# Mutating a nanobody against a Microvirga DUF930 protein

The target was a DUF930 domain-containing protein from Microvirga.

Target sequence: MLPLFEEETRLEQLCDLEAMAQIAALRLFLPDRVVAYAKADTRIVGDTLIADGAAFRSKRLWYGLSFTCGLSANRQAVESFAFTLGSEIPQRLWEKYNLPDPSLDSD

Starting nanobody, numbered sequentially like the target: QVQLVESGGGLVQAGGSLRLSCAASGFTFDVWRMEWYRQAPGKEREGVIRMRYNGHGTRYADSVKGRFTISRDNAKNTVYLQMNSLKPEDTAVYYCNVIRPGPTVTDGPYWGQGTQVTVSA

Computed backbone of the complex, before any changes:
């Protein structure tokens, strides 16, 4: 369903909320942003959203993130979630990876 | 507040071209994902093109590949959709939207009112 960008965005937002909760539960970070499509587009296979090139922000720094987000049959809820944290993303790469600079948070 | 205004639609003969604009205000444009959609009468709205901020990895609907191109002018907070080799089946209201990172998740989509494109045989 490549023409359904709107549905992909809805699923990304649902999965990003789960990612933030799962990362926060590790008690190592204070996540306040997730960009599922930072380094690569997300993919949907069946009812699973796959974000191999995601990133999350904690304390104004960005870190790599990869996740698989299993959705319910009606796609209204997350049923399973697996993720891997990556290294801090150097600021010189933020623009390349579609990541906002903290100076832009004022909007 | 975020505002989007589409323009550039009109009536054109098949094989012709149009350039649509999506002018945005009320936010900093430089890291936003931009999308164009269209909706023909009696049909569901469908995605046409998605451009990430950095321009890499632009995705197109198969029906428009090779005919439509996208560009942006960050100084004017404007995205352009160049539509070439237009066909009657491209007739639709065209909408742009923007998706921005929000306080906890991506914020949006924000939609404009749309611009009508009509392609006659």
């Amino acid at each position: 369903m490549l023409p359904l960008f709107e549905e992909e965005t809805r699923l990304e937002q649902l999965c990003d909320l789960e990612a933030m909760a799962q990362i926060a539960a590790l008690r190592l970070f204070l996540p306040d942003r997730v960009v599922a499509y930072a380094k690569a587009d997300t993919r949907i296979v069946g009812d699973t959203l796959i974000a191999d090139g995601a990133a999350f922000r904690s304390k104004r720094l960005w870190y790599g993130l990869s996740f698989t987000c299993g959705l319910s049959a009606n796609r209204q809820a997350v049923e399973s979630f697996a993720f891997t944290l990556g290294s801090e993303i150097p600021q010189r790469l933020w623009e390349k990876y579609n990541l906002p600079d903290p100076s832009l948070d004022s909007d | 507040q975020v505002q989007l205004v589409e323009s550039g639609g009109g009536l054109v003969q098949a094989g012709g071209s149009l350039r649509l604009s999506c002018a945005a205000s009320g936010f900093t444009f430089d890291v936003w994902r931009m999308e164009w959609y269209r909706q023909a009468p009696g049909k569901e709205r469908e995605g046409v093109i998605r451009m990430r901020y950095n321009g890499h990895g632009t995705r197109y609907a198969d029906s428009v590949k090779g005919r439509f191109t996208i560009s942006r002018d960050n100084a004017k907070n404007t995205v352009y959709l160049q539509m070439n080799s237009l066909k009657p089946e491209d007739t639709a209201v065209y909408y742009c939207n923007v998706i921005r990172p929000g306080p906890t998740v991506t914020d949006g989509p924000y939609w404009g009112q749309g611009t009508q494109v009509t392609v006659s045989a």

Every structure and outcome here came from computed predictions, not from measurements.

1. The first candidate was P103N, at a CDR3 proline that only grazed the target's D32 and R33. Scoring it suggested better binding, so it became the baseline. The asparagine was just as loosely engaged, near the target's Q13 and R33. Elsewhere, binder V31 picked up target E95 and binder T28 lost target L104, which did not clearly explain the gain.

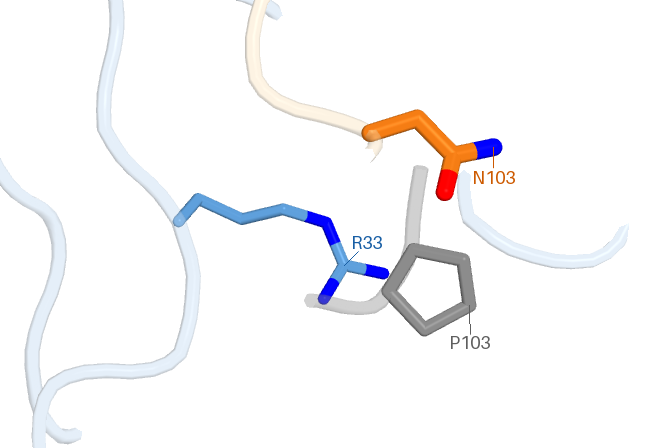
P103N beside target R33, with the old binder overlaid on the new pose, the old side chain gray, the new one orange and target residues blue. Dashes in these pictures mark polar contacts in a single prediction; the text follows the consensus of the predictions, so the two can differ.

2. I99L changed a CDR3 isoleucine that rested on the target's helical T9. Under this mutation, predicted binding was better, and it was kept. The leucine only brushed target T9 and Q13, but binder P101 now packed against target Y37. Moving the side chain's branch away from the backbone may have let the loop settle differently.

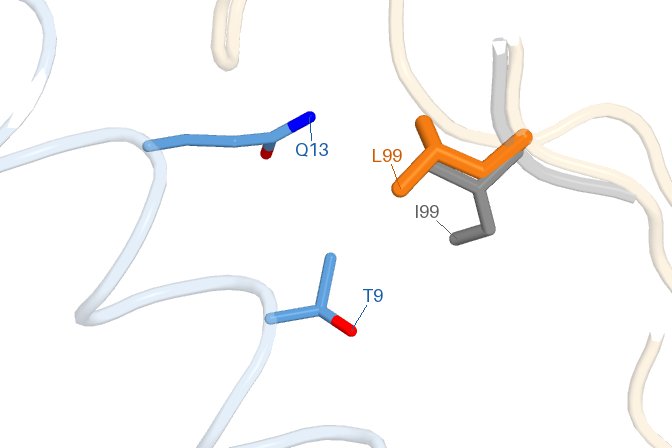
I99L with target T9 and Q13.

3. P109R replaced a CDR3 proline that had no lasting contact with the target. The mutation left predicted binding about as it was, and the baseline stayed. The arginine did lie against target T9 and hydrogen-bond to it, but the cost of ordering a long, flexible side chain may have offset that.

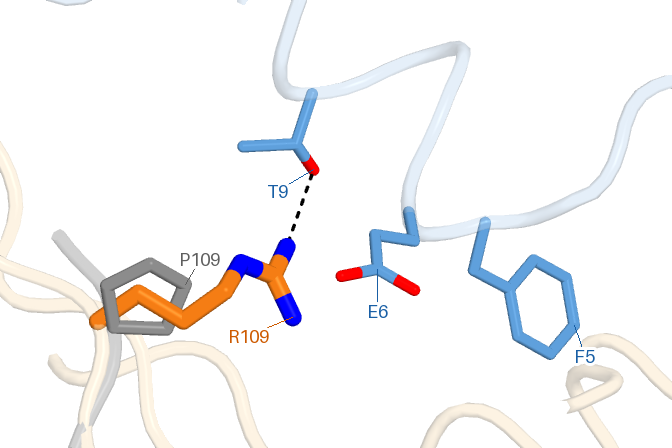
P109R with target F5, E6 and T9.

4. G47M and T104S came together. Framework G47 skimmed the target's L4 and F5, while CDR3's T104 sat against target L17. Of the two designs, the baseline was by far the better predicted binder. The candidate had no reliable pose, so its contacts could not be read. Crowding by methionine or the loss of threonine's methyl group could have been responsible.

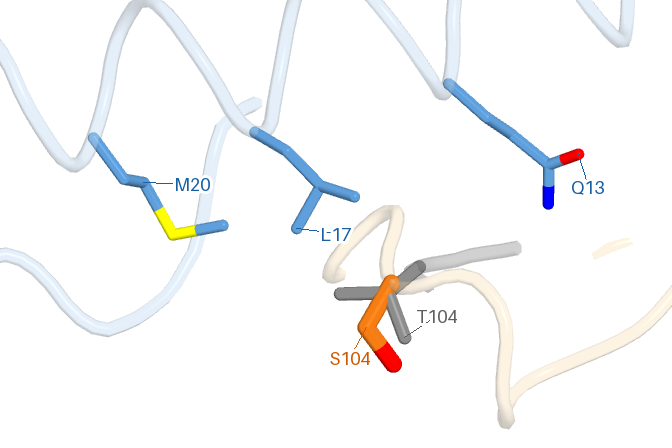
T104S with target Q13, L17 and M20.

5. T28A was paired with R50N. CDR1's T28 lightly touched the target's L104 and D107. CDR2's R50 packed on target F5, hydrogen-bonded to its backbone and to T9, and formed a salt bridge with E8. Scoring the pair suggested much poorer binding. A28 made no stable contact, and N50 kept only the F5 packing. Short, neutral asparagine probably could not replace arginine's reach and charge, though its effect was not isolated.

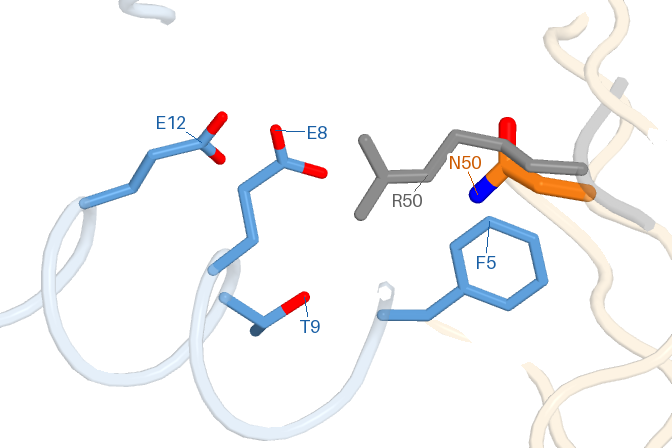
R50N with target F5, E8, T9 and E12.

6. R100Y and P101E altered neighbors in CDR3. R100 grazed the target's L104 and D105, and P101 nestled against target V35, Y37 and P100. Under these mutations, modelled binding was worse. Y100 packed on target R33, while E101 hydrogen-bonded to and packed on target Y37 but lost V35 and P100. A charged side chain may have suited that largely nonpolar patch poorly, although either mutation could have contributed.

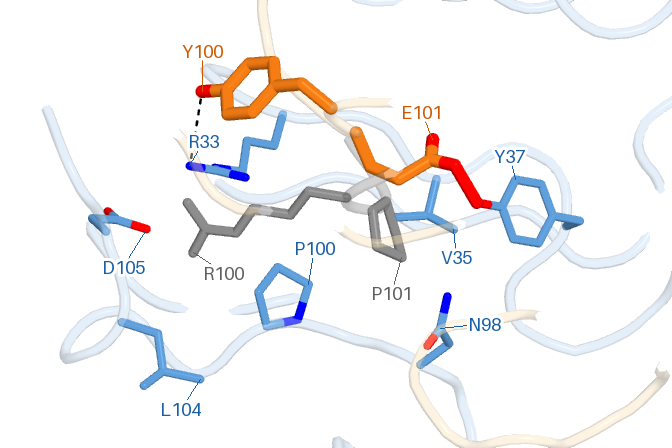
R100Y and P101E with target R33, V35, Y37, N98, P100, L104 and D105.

7. P101L changed the same proline, alongside V105R at a CDR3 valine lying on the target's Q13. Together they sharply weakened predicted binding. L101 traded target V35 for N98, and R105 lay against target L17. Losing proline's rigidity or placing a charge beside a leucine might have hurt, and the two could not be separated.

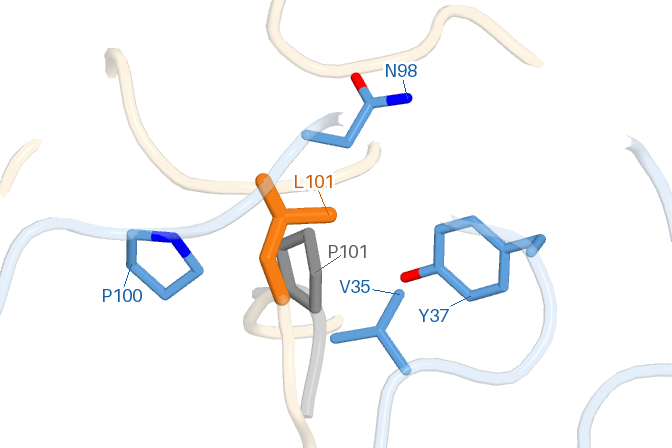
P101L with target V35, Y37, N98 and P100.

8. Y53F and P101Y came next. CDR2's Y53 packed against and hydrogen-bonded to the target's E95, while P101 still held its V35, Y37 and P100 patch. Between baseline and candidate, the prediction favored the baseline. F53 kept the packing and made a backbone hydrogen bond to target N98, but had no hydroxyl for E95. Y101 lost target Y37 and bonded to target R33, suggesting that the large ring sat differently from proline.

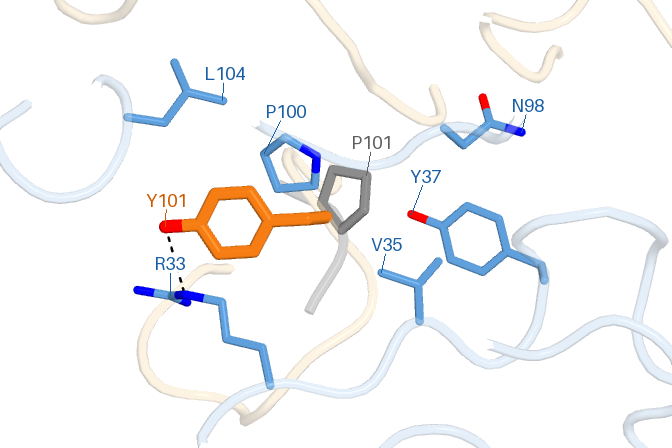
P101Y with target R33, V35, Y37, N98, P100 and L104.

9. G102Y put a large ring at a CDR3 glycine that skirted the target's R33, V34 and V35 strand. Scoring it suggested far poorer binding. The tyrosine merely brushed target R33 and L104, while binder P101 lost target Y37 and binder R50 lost its bond to T9. Glycine probably allowed a close approach or backbone shape that tyrosine could not.

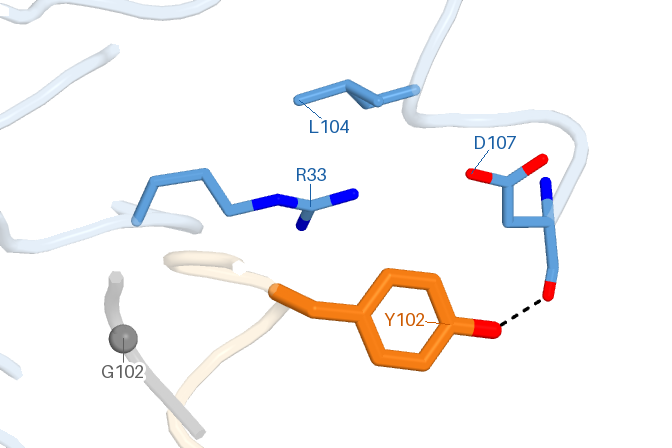
G102Y with target R33, L104 and D107, the old binder overlaid on the new pose.

10. P101V altered the proline on the target's V35, Y37 and P100 with no accompanying mutation. Under it, predicted binding was worse. Valine kept V35 and P100 but lost Y37, and binder V31 came away from target E95, N98 and L99. Since valine is similarly small and nonpolar, proline's hold on the loop's shape was likely what mattered.

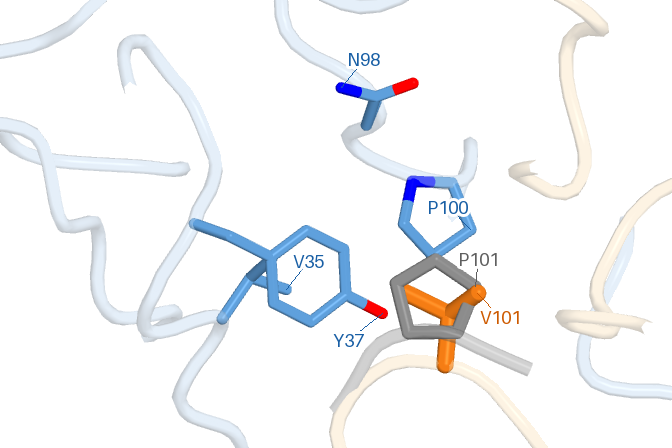
P101V with target V35, Y37, N98 and P100.

11. V48L and I49A changed two framework residues, each only just reaching the target's F5. The pair strengthened predicted binding and joined the baseline. Both new residues remained marginal to F5. Binder N54 gained a backbone hydrogen bond to target N98, while some packing was lost, including binder P101 on target Y37. The contacts offered no clear explanation, though the framework beneath CDR2 may have repacked.

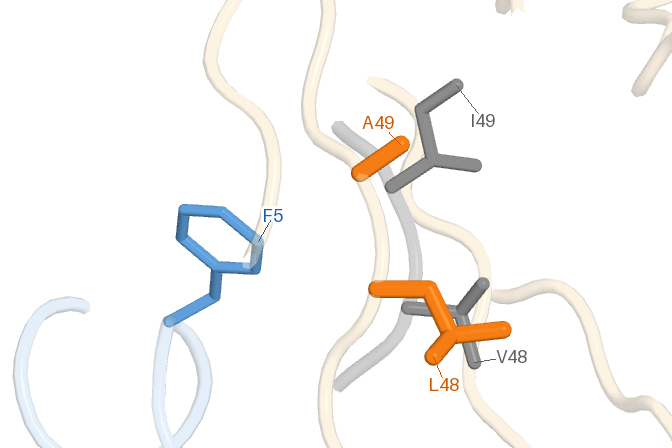
V48L and I49A with target F5.

12. V31P was combined with G47N. CDR1's V31 packed on the target's E95, N98 and P100, and G47 grazed target P3, L4 and F5. Of the two designs, the baseline was predicted to bind far better. P31 swapped E95 for target L99, and N47 pressed on F5. Binder Y37 and R50 lost their hydrogen bonds to the backbone of target E6 and F5, respectively. A side chain at 47 may have displaced that segment, though V31P could have shared the blame.

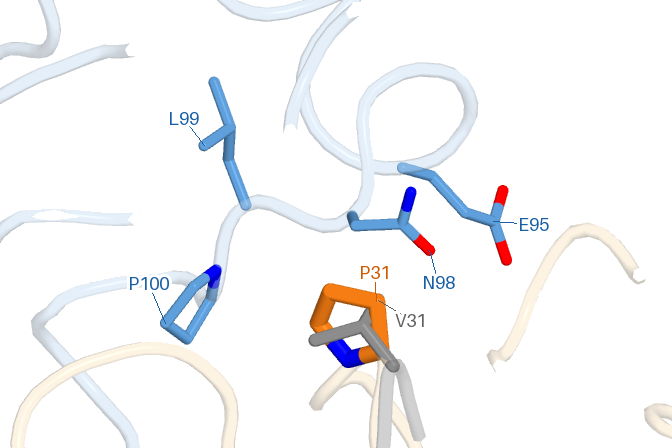
V31P with target E95, N98, L99 and P100.

13. G47P revisited that glycine beside the target's P3, L4 and F5, together with L99V at the binder leucine now resting on target T9. Scoring them suggested much poorer binding. P47 packed on target L2, L4 and F5, V99 only skimmed T9, and binder R50 again lost its hydrogen bonds to F5 and T9. Crowding at 47 would fit all the replacements tried there, but none was tested alone.

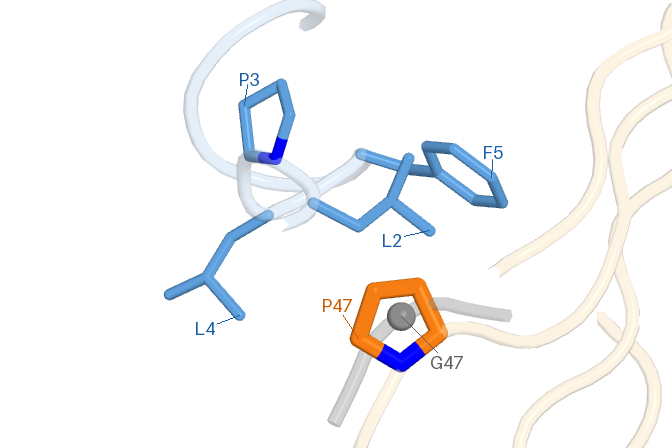
G47P with target L2, P3, L4 and F5.

14. Y53G removed the tyrosine bonded to the target's E95, and P101I replaced the proline then touching target V35 and P100. Under this pair, modelled binding was worse. G53 kept only a backbone hydrogen bond to target N98, and I101 lay on target V35 and Y37. The result fit a preference for proline at 101, without excluding a cost from the glycine.

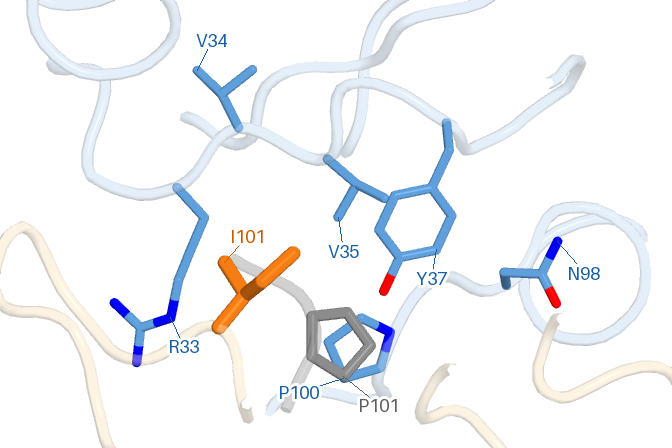
P101I with target R33, V34, V35, Y37, N98 and P100.

15. Y53L changed the same tyrosine on target E95, and G102E the glycine beside the target's R33 to V35 strand. They greatly weakened predicted binding. L53 only grazed target N98, and E102 packed on target R33 without forming a salt bridge. Binder V31, R52 and W111 each lost some packing. As with G102Y, a side chain at 102 may have disturbed the fit, although Y53L also took contacts away.

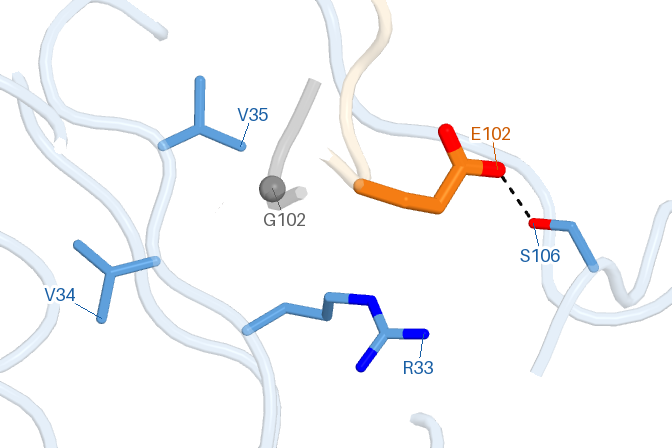
G102E with target R33, V34, V35 and S106.

16. R52K and Y53T changed adjacent CDR2 residues. R52 packed on the target's Y37 and A40, hydrogen-bonded to that tyrosine's backbone and formed a salt bridge with D41. Y53 engaged target E95 and N98. Here the better predicted binder was the candidate, which became the baseline. K52 kept the Y37 packing and the salt bridge, while T53 had no persistent contact. Binder D30 gained a hydrogen bond to target D101's backbone and packing on L104. Smaller side chains may have allowed a better overall fit, but neither mutation could be credited alone.

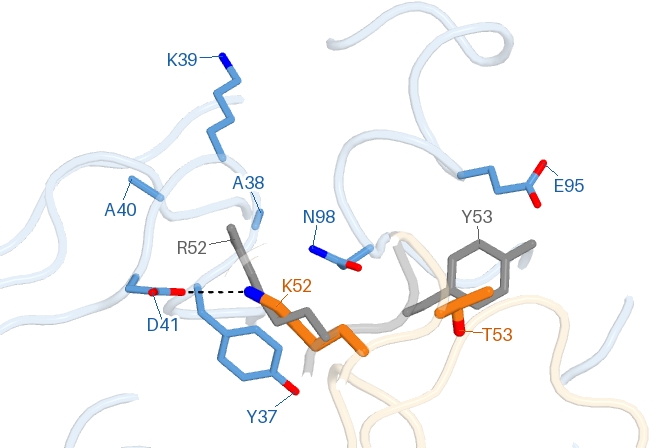
R52K and Y53T with target Y37, A38, K39, A40, D41, E95 and N98.

The best design carried V48L, I49A, R52K, Y53T, I99L and P103N. It had a confidently modelled interface and was predicted to bind far better than the starting nanobody.

Final sequence: QVQLVESGGGLVQAGGSLRLSCAASGFTFDVWRMEWYRQAPGKEREGLARMKTNGHGTRYADSVKGRFTISRDNAKNTVYLQMNSLKPEDTAVYYCNVLRPGNTVTDGPYWGQGTQVTVSA

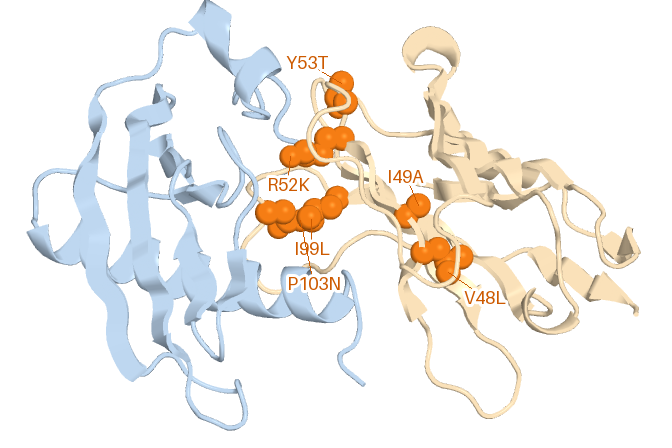
The whole final complex, with the target pale blue, the binder pale orange and side chains that differ from the start as orange spheres.

Against this target, the predictions favored positive side chains facing its acidic residues: binder R45 at E6, R50 and R59 at E8, R33 at E12, K52 at D41 and R100 at D105. Of these positions, only 52 was changed in an improved design, and it kept its charge. Binder Y37 and W111 supplied aromatic packing around the target's F5 and E6, while small, nonpolar V31 lay against target E95, N98 and P100.

In CDR3, the predictions favored leucine at 99, asparagine at 103, proline at 101 against target V35 and Y37, and glycine at 102, whose backbone bonded to target R33. They favored leucine and alanine at 48 and 49 as a pair, and did not require tyrosine at 53. They argued against replacing binder P101 or G102 and, less certainly because those mutations came in pairs, against a side chain at 47 or a short, neutral one at 50.